A minibinder against a mannose-family PTS subunit IIB

An isoleucine, set between two lysines along one face of a strand, is the landmark of this site on the PTS mannose/fructose/sorbose transporter subunit IIB from Bacillota. Beside the strand lies a helix that offers a mixture of nonpolar and charged side chains. Nothing here has been tested at the bench: the structures and all effects on binding are a model's predictions.

Target sequence, possibly a single domain of the protein: MKVFRIDYRLLHGQVAFAWVNHFNINAILVANDDVVSNEMRKSALRLAKPASSKLIFKSIQDSIDAINSGVTDKYNLLIVVENISDAKKLLLAISGIEEINLGLSMKKDGSTKLANAVYADSKEIEDLKEILNNNFKIYLQQSPTDKKEYIDINLLERV

Starting binder, 94 residues: MSFKYRTLIDENASLEDFKKAFLYLLEQQIKAVIEDAGDDDIKDFDSNYAYELKEAYKILKQKYLDIKTASEEQLKRFIKLYKDDVKYFVKIYQ

Co-folded model of the target and the binder:
Amino acid sequence: MKVFRIDYRLLHGQVAFAWVNHFNINAILVANDDVVSNEMRKSALRLAKPASSKLIFKSIQDSIDAINSGVTDKYNLLIVVENISDAKKLLLAISGIEEINLGLSMKKDGSTKLANAVYADSKEIEDLKEILNNNFKIYLQQSPTDKKEYIDINLLERV
Amino acid sequence: MSFKYRTLIDENASLEDFKKAFLYLLEQQIKAVIEDAGDDDIKDFDSNYAYELKEAYKILKQKYLDIKTASEEQLKRFIKLYKDDVKYFVKIYQ
Repeated sequence: MKVFRIDYRLLHGQVAFAWVNHFNINAILVANDDVVSNEMRKSALRLAKPASSKLIFKSIQDSIDAINSGVTDKYNLLIVVENISDAKKLLLAISGIEEINLGLSMKKDGSTKLANAVYADSKEIEDLKEILNNNFKIYLQQSPTDKKEYIDINLLERV
Repeated sequence: MSFKYRTLIDENASLEDFKKAFLYLLEQQIKAVIEDAGDDDIKDFDSNYAYELKEAYKILKQKYLDIKTASEEQLKRFIKLYKDDVKYFVKIYQ
């Protein structure tokens, strides 16, 4: 079972604990090209990790390779990416993911607010449309007990 | 919940209060590495898992020792040196 989440903070206290407990996650993959060579970010993320799961750092490409090789299939896996662009790169290169959580997305100049703490600029909107057009479902949800709110092309066209 | 960590970015904090807050942060990070260490079957997924934890431990222990044993002048230099580490951590937990 794989859970895919976009979160610009990657892994942080209450969110990590809630998602790990709800889905019985035993492995967390942080797919990020900066984190893999950044001991400061790794040390901060390790502090946020629930004791019940392992925390793995890989580049986007190494994450693609690991997922496609099948080595991750025996885990209840939480995949976390920092932004919508990285989500698109990973999702279009792997199989086995049907829906993705747009959890936290950072506000930038020219961003539209899609939900509480979820923003997207025009380029990110186009990336979200491309993800939807490749048969993924995208849902807004901060905590796994919150109501899932699916977004569609029509919502994205109006922003 | 993260009130202890706010001292790390407080421009008005004393050197002693900063030292206490930074040592506390480092202690928590070291404990996290120790708790994650152990025999498990993760090597198929990440063959470097144990090595990365060993390296992280060495780095964190050296930072802890540097801060703990610092003179007042050394502590001022270490605050400047580790400023980015502290800012990044607080960003995640704020």

The binder initially lays a loop containing Ile42, Phe45 and Asp46 over that isoleucine, target Ile56. Its helices 2, 3 and 4 meet the target helix running from Glu39 to Ala48. Each mutant is made from, and compared with, the best design so far, called the reference. Substitutions always refer to the binder.

Mutant 1. F45H with D46E is computed to be highly unfavorable. In the reference, the binder's Phe45 fills a largely nonpolar pocket lined by target Ala27, Leu29, Ile56, Lys58, Ala66, Thr72, Tyr75 and Leu77, and makes a backbone hydrogen bond to Lys58. Its neighbor Asp46 rests against target Ile56. The mutant has no reliable placement on the target, so there are no new contacts to read. Burying a smaller, more polar histidine is plausibly costly, but this pair cannot tell us which substitution does the damage.

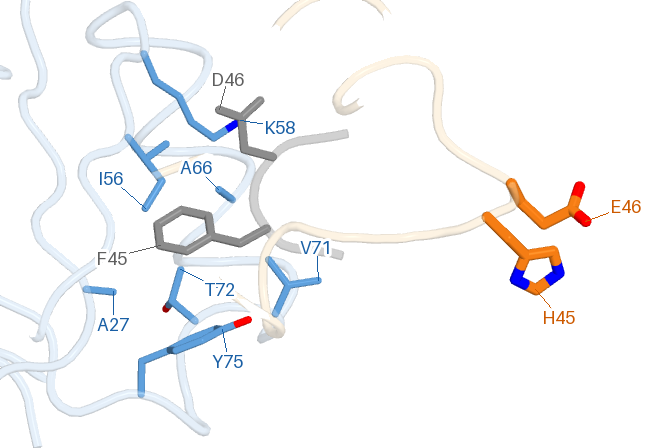
F45H and D46E, overlaid on the reference pose near target Ile56, Lys58 and Tyr75, with old side chains gray, new ones orange and target residues blue. These views use one predicted model apiece and draw its polar contacts as dashes; the text follows the consensus of the predictions, so the two can differ.

Mutant 2. With D46E and F89Y, predicted binding is much weaker. Phe89, on binder helix 4, normally lies against target Ala44 and Leu47, whose side chains offer no partner for a tyrosine hydroxyl. Again the model cannot settle on a bound arrangement. Since D46E appears in both mutants so far, it would be premature to blame the tyrosine.

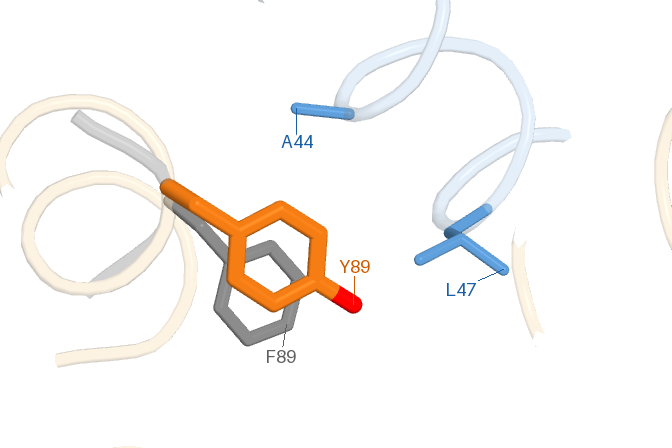
F89Y beside target Ala44 and Leu47.

Mutant 3. Q29D plus I59V underperforms in silico by a wide margin. Gln29 on binder helix 2 touches target Ser43. Aspartate keeps that contact, adds a hydrogen bond to it and forms a salt bridge with target Arg46. On helix 3, the shorter Val59 loses the hold that Ile59 has on target Glu39. Some contacts appear elsewhere, but binder Phe45 and Tyr49 lose hydrogen bonds to the target strand. The new polar pairings may not repay the cost of stripping water from a carboxylate, though the valine could equally be responsible.

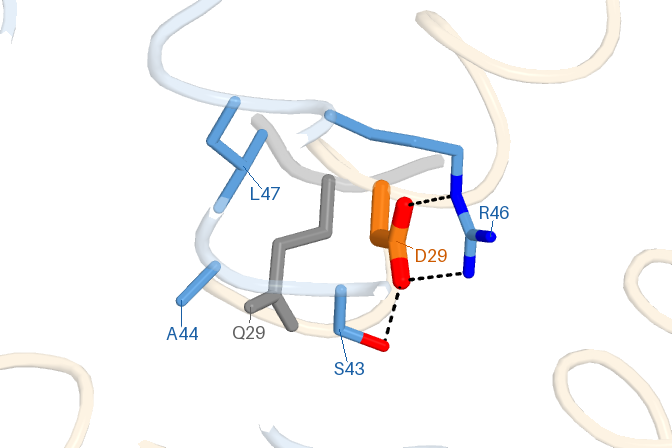
Q29D with target Ser43, Ala44, Arg46 and Leu47.

Mutant 4. D46E on its own is predicted to be strongly deleterious. The aspartate's contact with target Ile56 gives way to a complex with no dependable pose, although the charge is unchanged and the side chain is only a methylene longer. So modest a contact hardly explains the loss. Aspartate often supports turns by hydrogen bonding to nearby backbone, and it may help shape the loop that presents binder Phe45. D46E could account for mutants 1 and 2 by itself, leaving F45H and F89Y unjudged.

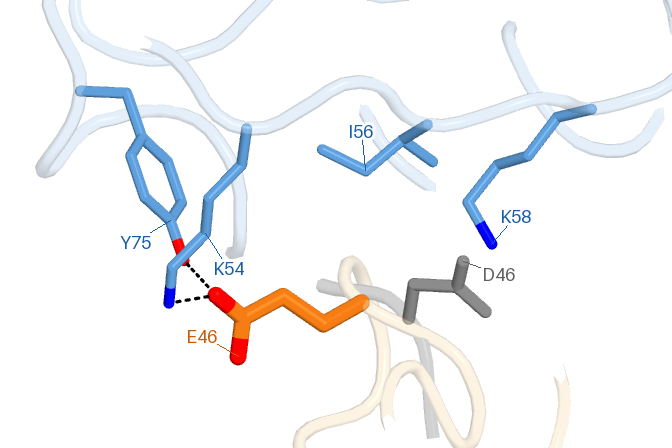
D46E near target Lys54, Ile56, Lys58 and Tyr75.

Mutant 5. Combining A32M and F45P makes predicted binding far weaker. Ala32 on binder helix 2 sits against target Arg46, where methionine would need more room. Proline at 45 removes the pocket-filling ring and the backbone NH, and also constrains the loop. No convincing complex emerges. The proline is the likelier culprit on chemical grounds, but the pair does not establish this.

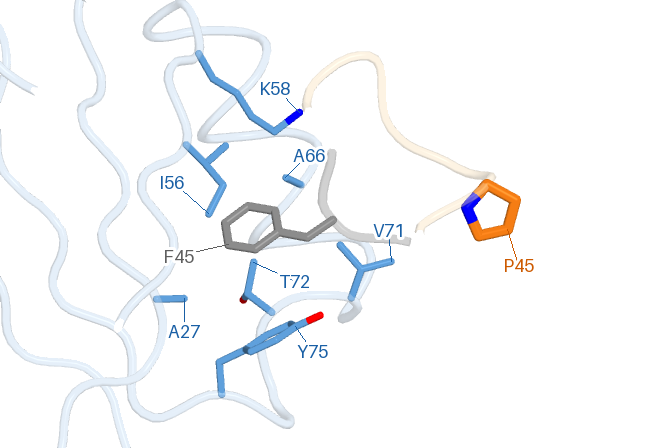
F45P superimposed on the reference pose, among target Ala27, Ile56, Lys58 and Tyr75.

Mutant 6. Y93F is predicted to be neutral. Near the end of binder helix 4, Tyr93 leans on target Leu47 and hydrogen bonds to the backbone of Ala48. Phenylalanine gives up that bond but packs against both residues, suggesting that the hydroxyl is dispensable. Binder Asp36 also loses contacts with target Lys49 and Lys54 at no evident net cost. The starting design remains the reference.

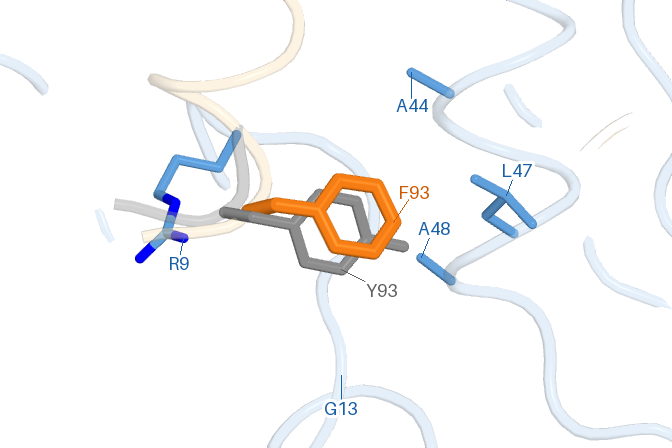
Y93F next to target Arg9, Leu47 and Ala48.

Mutant 7. A32I together with Y88P performs about as well as the reference in silico. Binder Ile32 keeps the alanine's contact with target Arg46 and extends to Leu47. On helix 4, Tyr88 packs against and hydrogen bonds to target Arg41, whereas proline only grazes Ala44. Losing a ring and putting proline in a helix would usually be costly, so either the tyrosine contributes little or the isoleucine compensates. Neither substitution is kept.

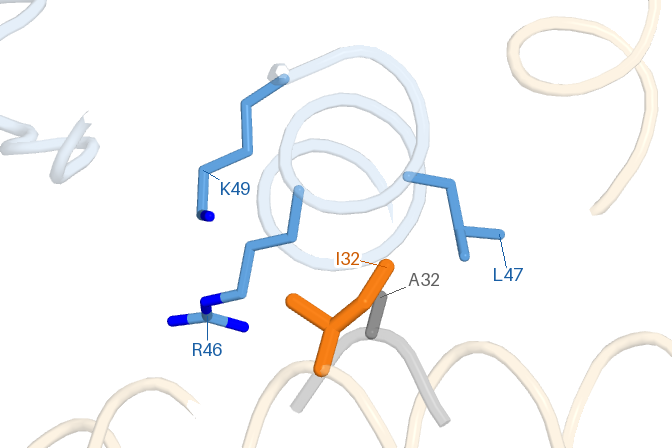
A32I facing target Arg46, Leu47 and Lys49.

Mutant 8. F45Y is computed to be very unfavorable. Adding just a hydroxyl to the ring that sits among target Leu29, Ile56, Tyr75 and Leu77 leaves the binder without a credible docked position. Here the change at 45 is isolated. The pocket probably lacks the space or the hydrogen-bonding partner for a hydroxyl, and a close fit to a nonpolar ring would be consistent with the histidine and proline mutants too.

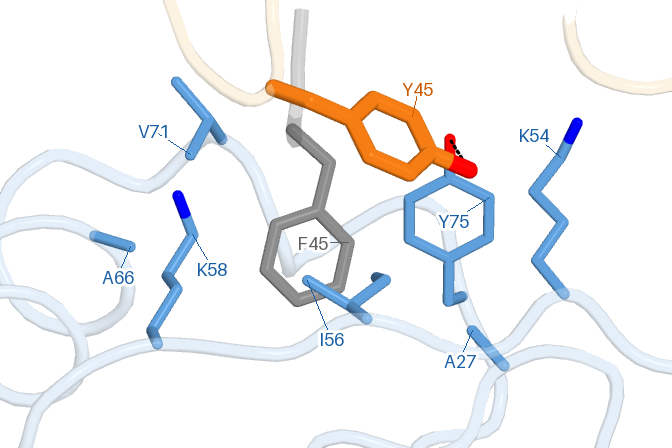
F45Y amid target Ala27, Ile56, Ala66, Val71 and Tyr75.

Mutant 9. The pair D36E and F45L falls far short of the reference in silico. Asp36 on binder helix 2 forms salt bridges with target Lys49 and Lys54, and glutamate would hold that charge farther out. Leucine keeps position 45 nonpolar but is smaller than phenylalanine and lacks its flat face. The binder's placement is again unresolved. An underfilled pocket is a reasonable guess, although D36E may contribute.

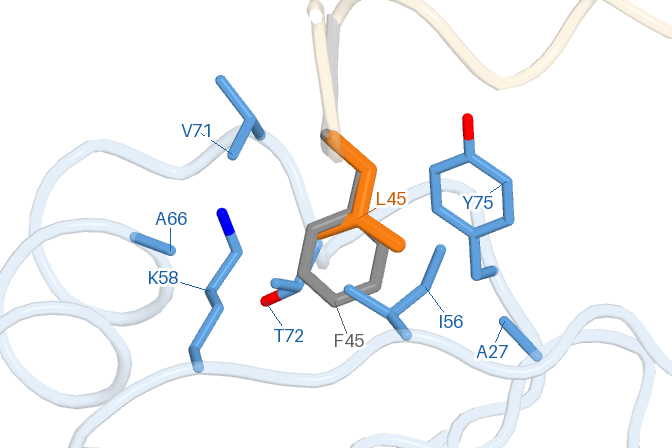
F45L with target Ala27, Ile56, Thr72 and Tyr75 around it.

Mutant 10. D84K outperforms the reference in silico. Neither the old nor the new residue at this helix 4 position makes a lasting contact with the target. Elsewhere, binder Asp36 loses its salt bridge to target Lys54, and binder Tyr49 loses contacts with target Leu55 and Ile56. The contacts therefore do not explain the gain, which might reflect the binder's helix stability or overall charge. D84K enters the reference.

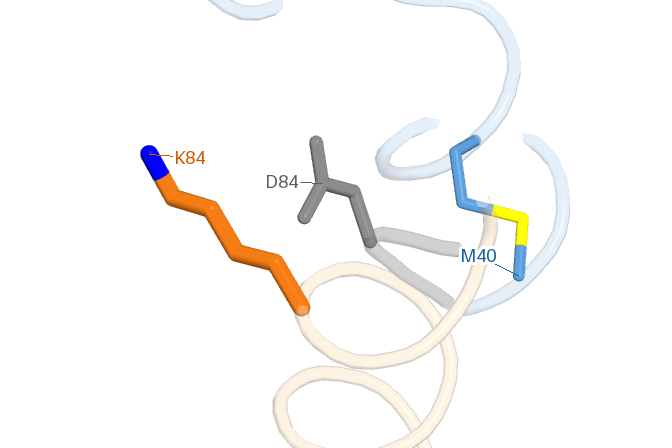
D84K and target Met40.

Mutant 11. For F45N with D46N, predicted binding is drastically weaker. Asn45 offers a small polar amide to the pocket that phenylalanine fills, and Asn46 removes the charge from the binder residue resting on target Ile56. The model finds no trustworthy pose. Either change could be responsible, as both positions have already proved sensitive to a single substitution.

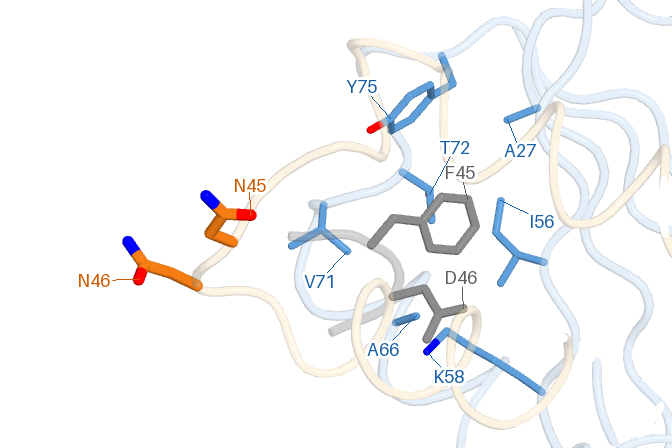
F45N and D46N placed on the reference pose, near target Ile56, Lys58 and Tyr75.

Mutant 12. K91R leaves predicted binding essentially unchanged. In the current reference, Lys91 on binder helix 4 makes a backbone hydrogen bond to target Arg9, while arginine has no persistent target contact. That bond seems to count for little at the edge of the site, and the lysine stays.

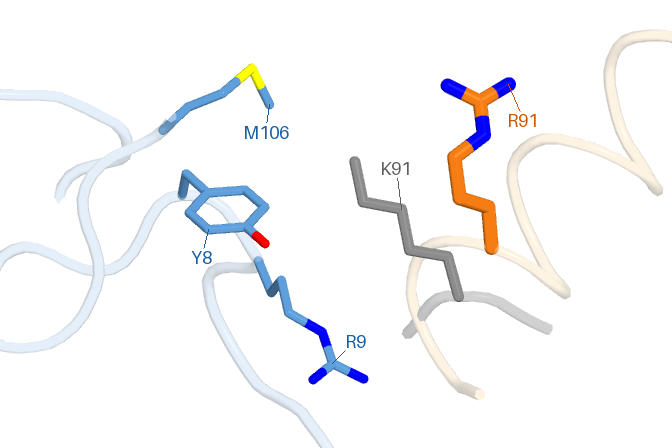
K91R near target Tyr8, Arg9 and Met106.

Mutant 13. D36S with K76E is predicted to be beneficial. Binder Asp36, by now paired only with target Lys49, trades that salt bridge for a backbone hydrogen bond between Ser36 and target Lys54. Position 76 on helix 4 stays clear of the target as either lysine or glutamate. Exposed salt bridges are often worth little because water competes for both partners, which may be why this one can go. The credit cannot be divided, and both substitutions are carried forward.

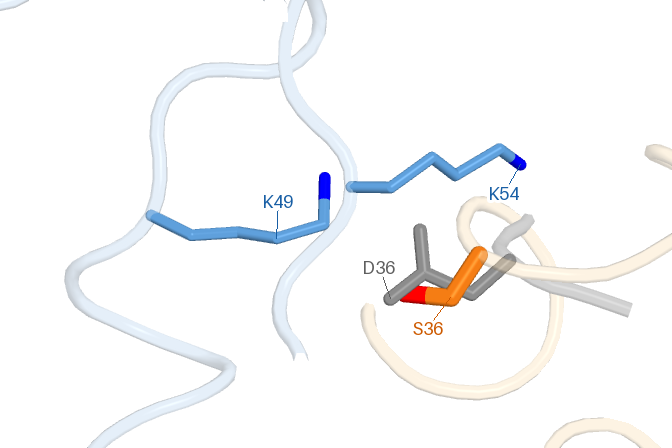
D36S with target Lys49 and Lys54.

Mutant 14. Predicted binding is stronger with Q29L and Y88F. Binder Gln29, currently against target Ser43 and Leu47, becomes a leucine covering Met40, Ser43 and Ala44. Binder Tyr88 touches target Met40, Arg41 and Ala44 and hydrogen bonds to Arg41. Phenylalanine forgoes that bond and settles among Leu10, Val35, Arg41, Ala44 and Leu45. Binder Phe22 and Leu60 also close in on target Met40, while a few contacts lapse, including the hydrogen bond from binder Ser36. Shedding polar groups probably lets this patch bury more nonpolar surface, though neither substitution is tested alone. Both join the reference.

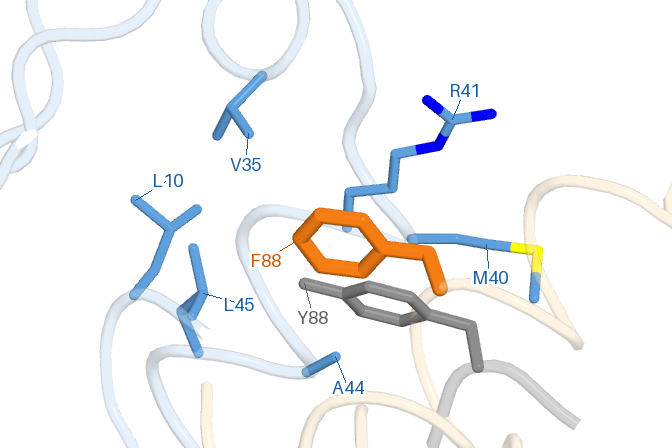
Y88F among target Leu10, Val35, Met40, Arg41, Ala44 and Leu45.

Mutant 15. L29N with Y93W is computed to be markedly unfavorable. Binder Asn29 touches target Ser43 and Leu47 but lets go of Met40 and Ala44, and binder Leu60 also parts from Met40. Trp93 retains the tyrosine's packing on target Leu47 and Ala48 without its hydrogen bond. Mutant 6 suggests that bond is expendable, so suspicion falls on the short polar residue at 29, echoing the aspartate of mutant 3. The bulk of tryptophan remains a possible cause.

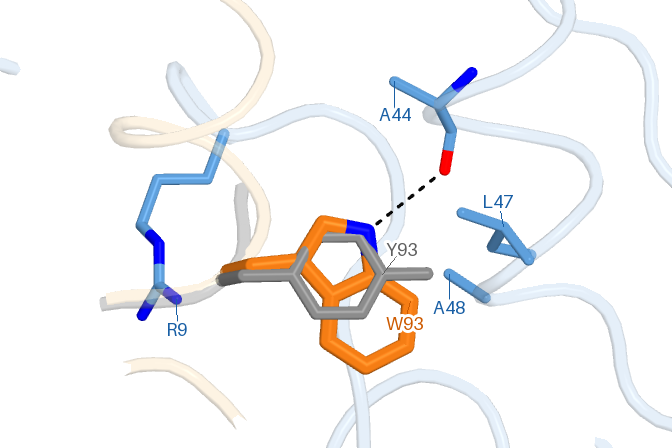
Y93W beside target Arg9, Ala44, Leu47 and Ala48.

The best design overall is mutant 14, which carries Q29L, D36S, K76E, D84K and Y88F. It far outperforms the starting binder in silico, and its interface is modelled with confidence.

Final sequence: MSFKYRTLIDENASLEDFKKAFLYLLEQLIKAVIESAGDDDIKDFDSNYAYELKEAYKILKQKYLDIKTASEEQLERFIKLYKKDVKFFVKIYQ

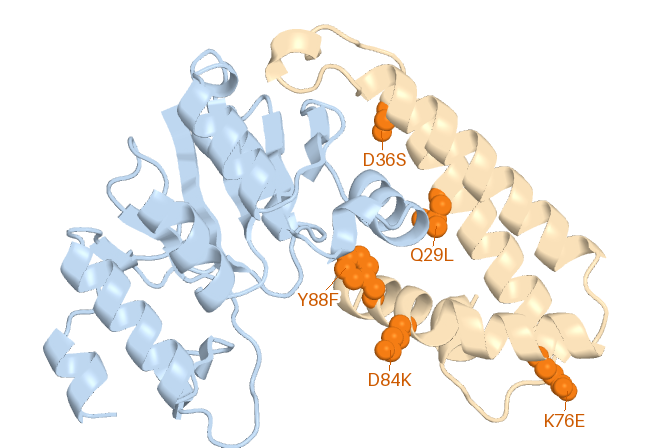
The final complex, with the target pale blue, the binder pale orange and side chains that differ from the start as orange spheres.

The predictions favor a binder that covers two nonpolar areas of this target. At the pocket around target Ile56, Tyr75 and Leu77, they favor phenylalanine at binder position 45, flanked by Ile42 and Asp46. Even tyrosine at 45 or glutamate at 46 is computed to be very costly, and no mutant altering either position holds up.

Along target Met40, Ala44, Leu45 and Leu47, they favor nonpolar side chains: Leu29 and Phe88 as a pair, supported by Phe89 and by either tyrosine or phenylalanine at 93. Short polar residues at 29 appear best avoided, although each is tested only alongside another change. Around the rim, serine at 36, glutamate at 76 and lysine at 84 suit the model, while lysine and arginine serve equally at 91. Close nonpolar packing seems to matter more to predicted binding here than extra salt bridges or hydrogen bonds.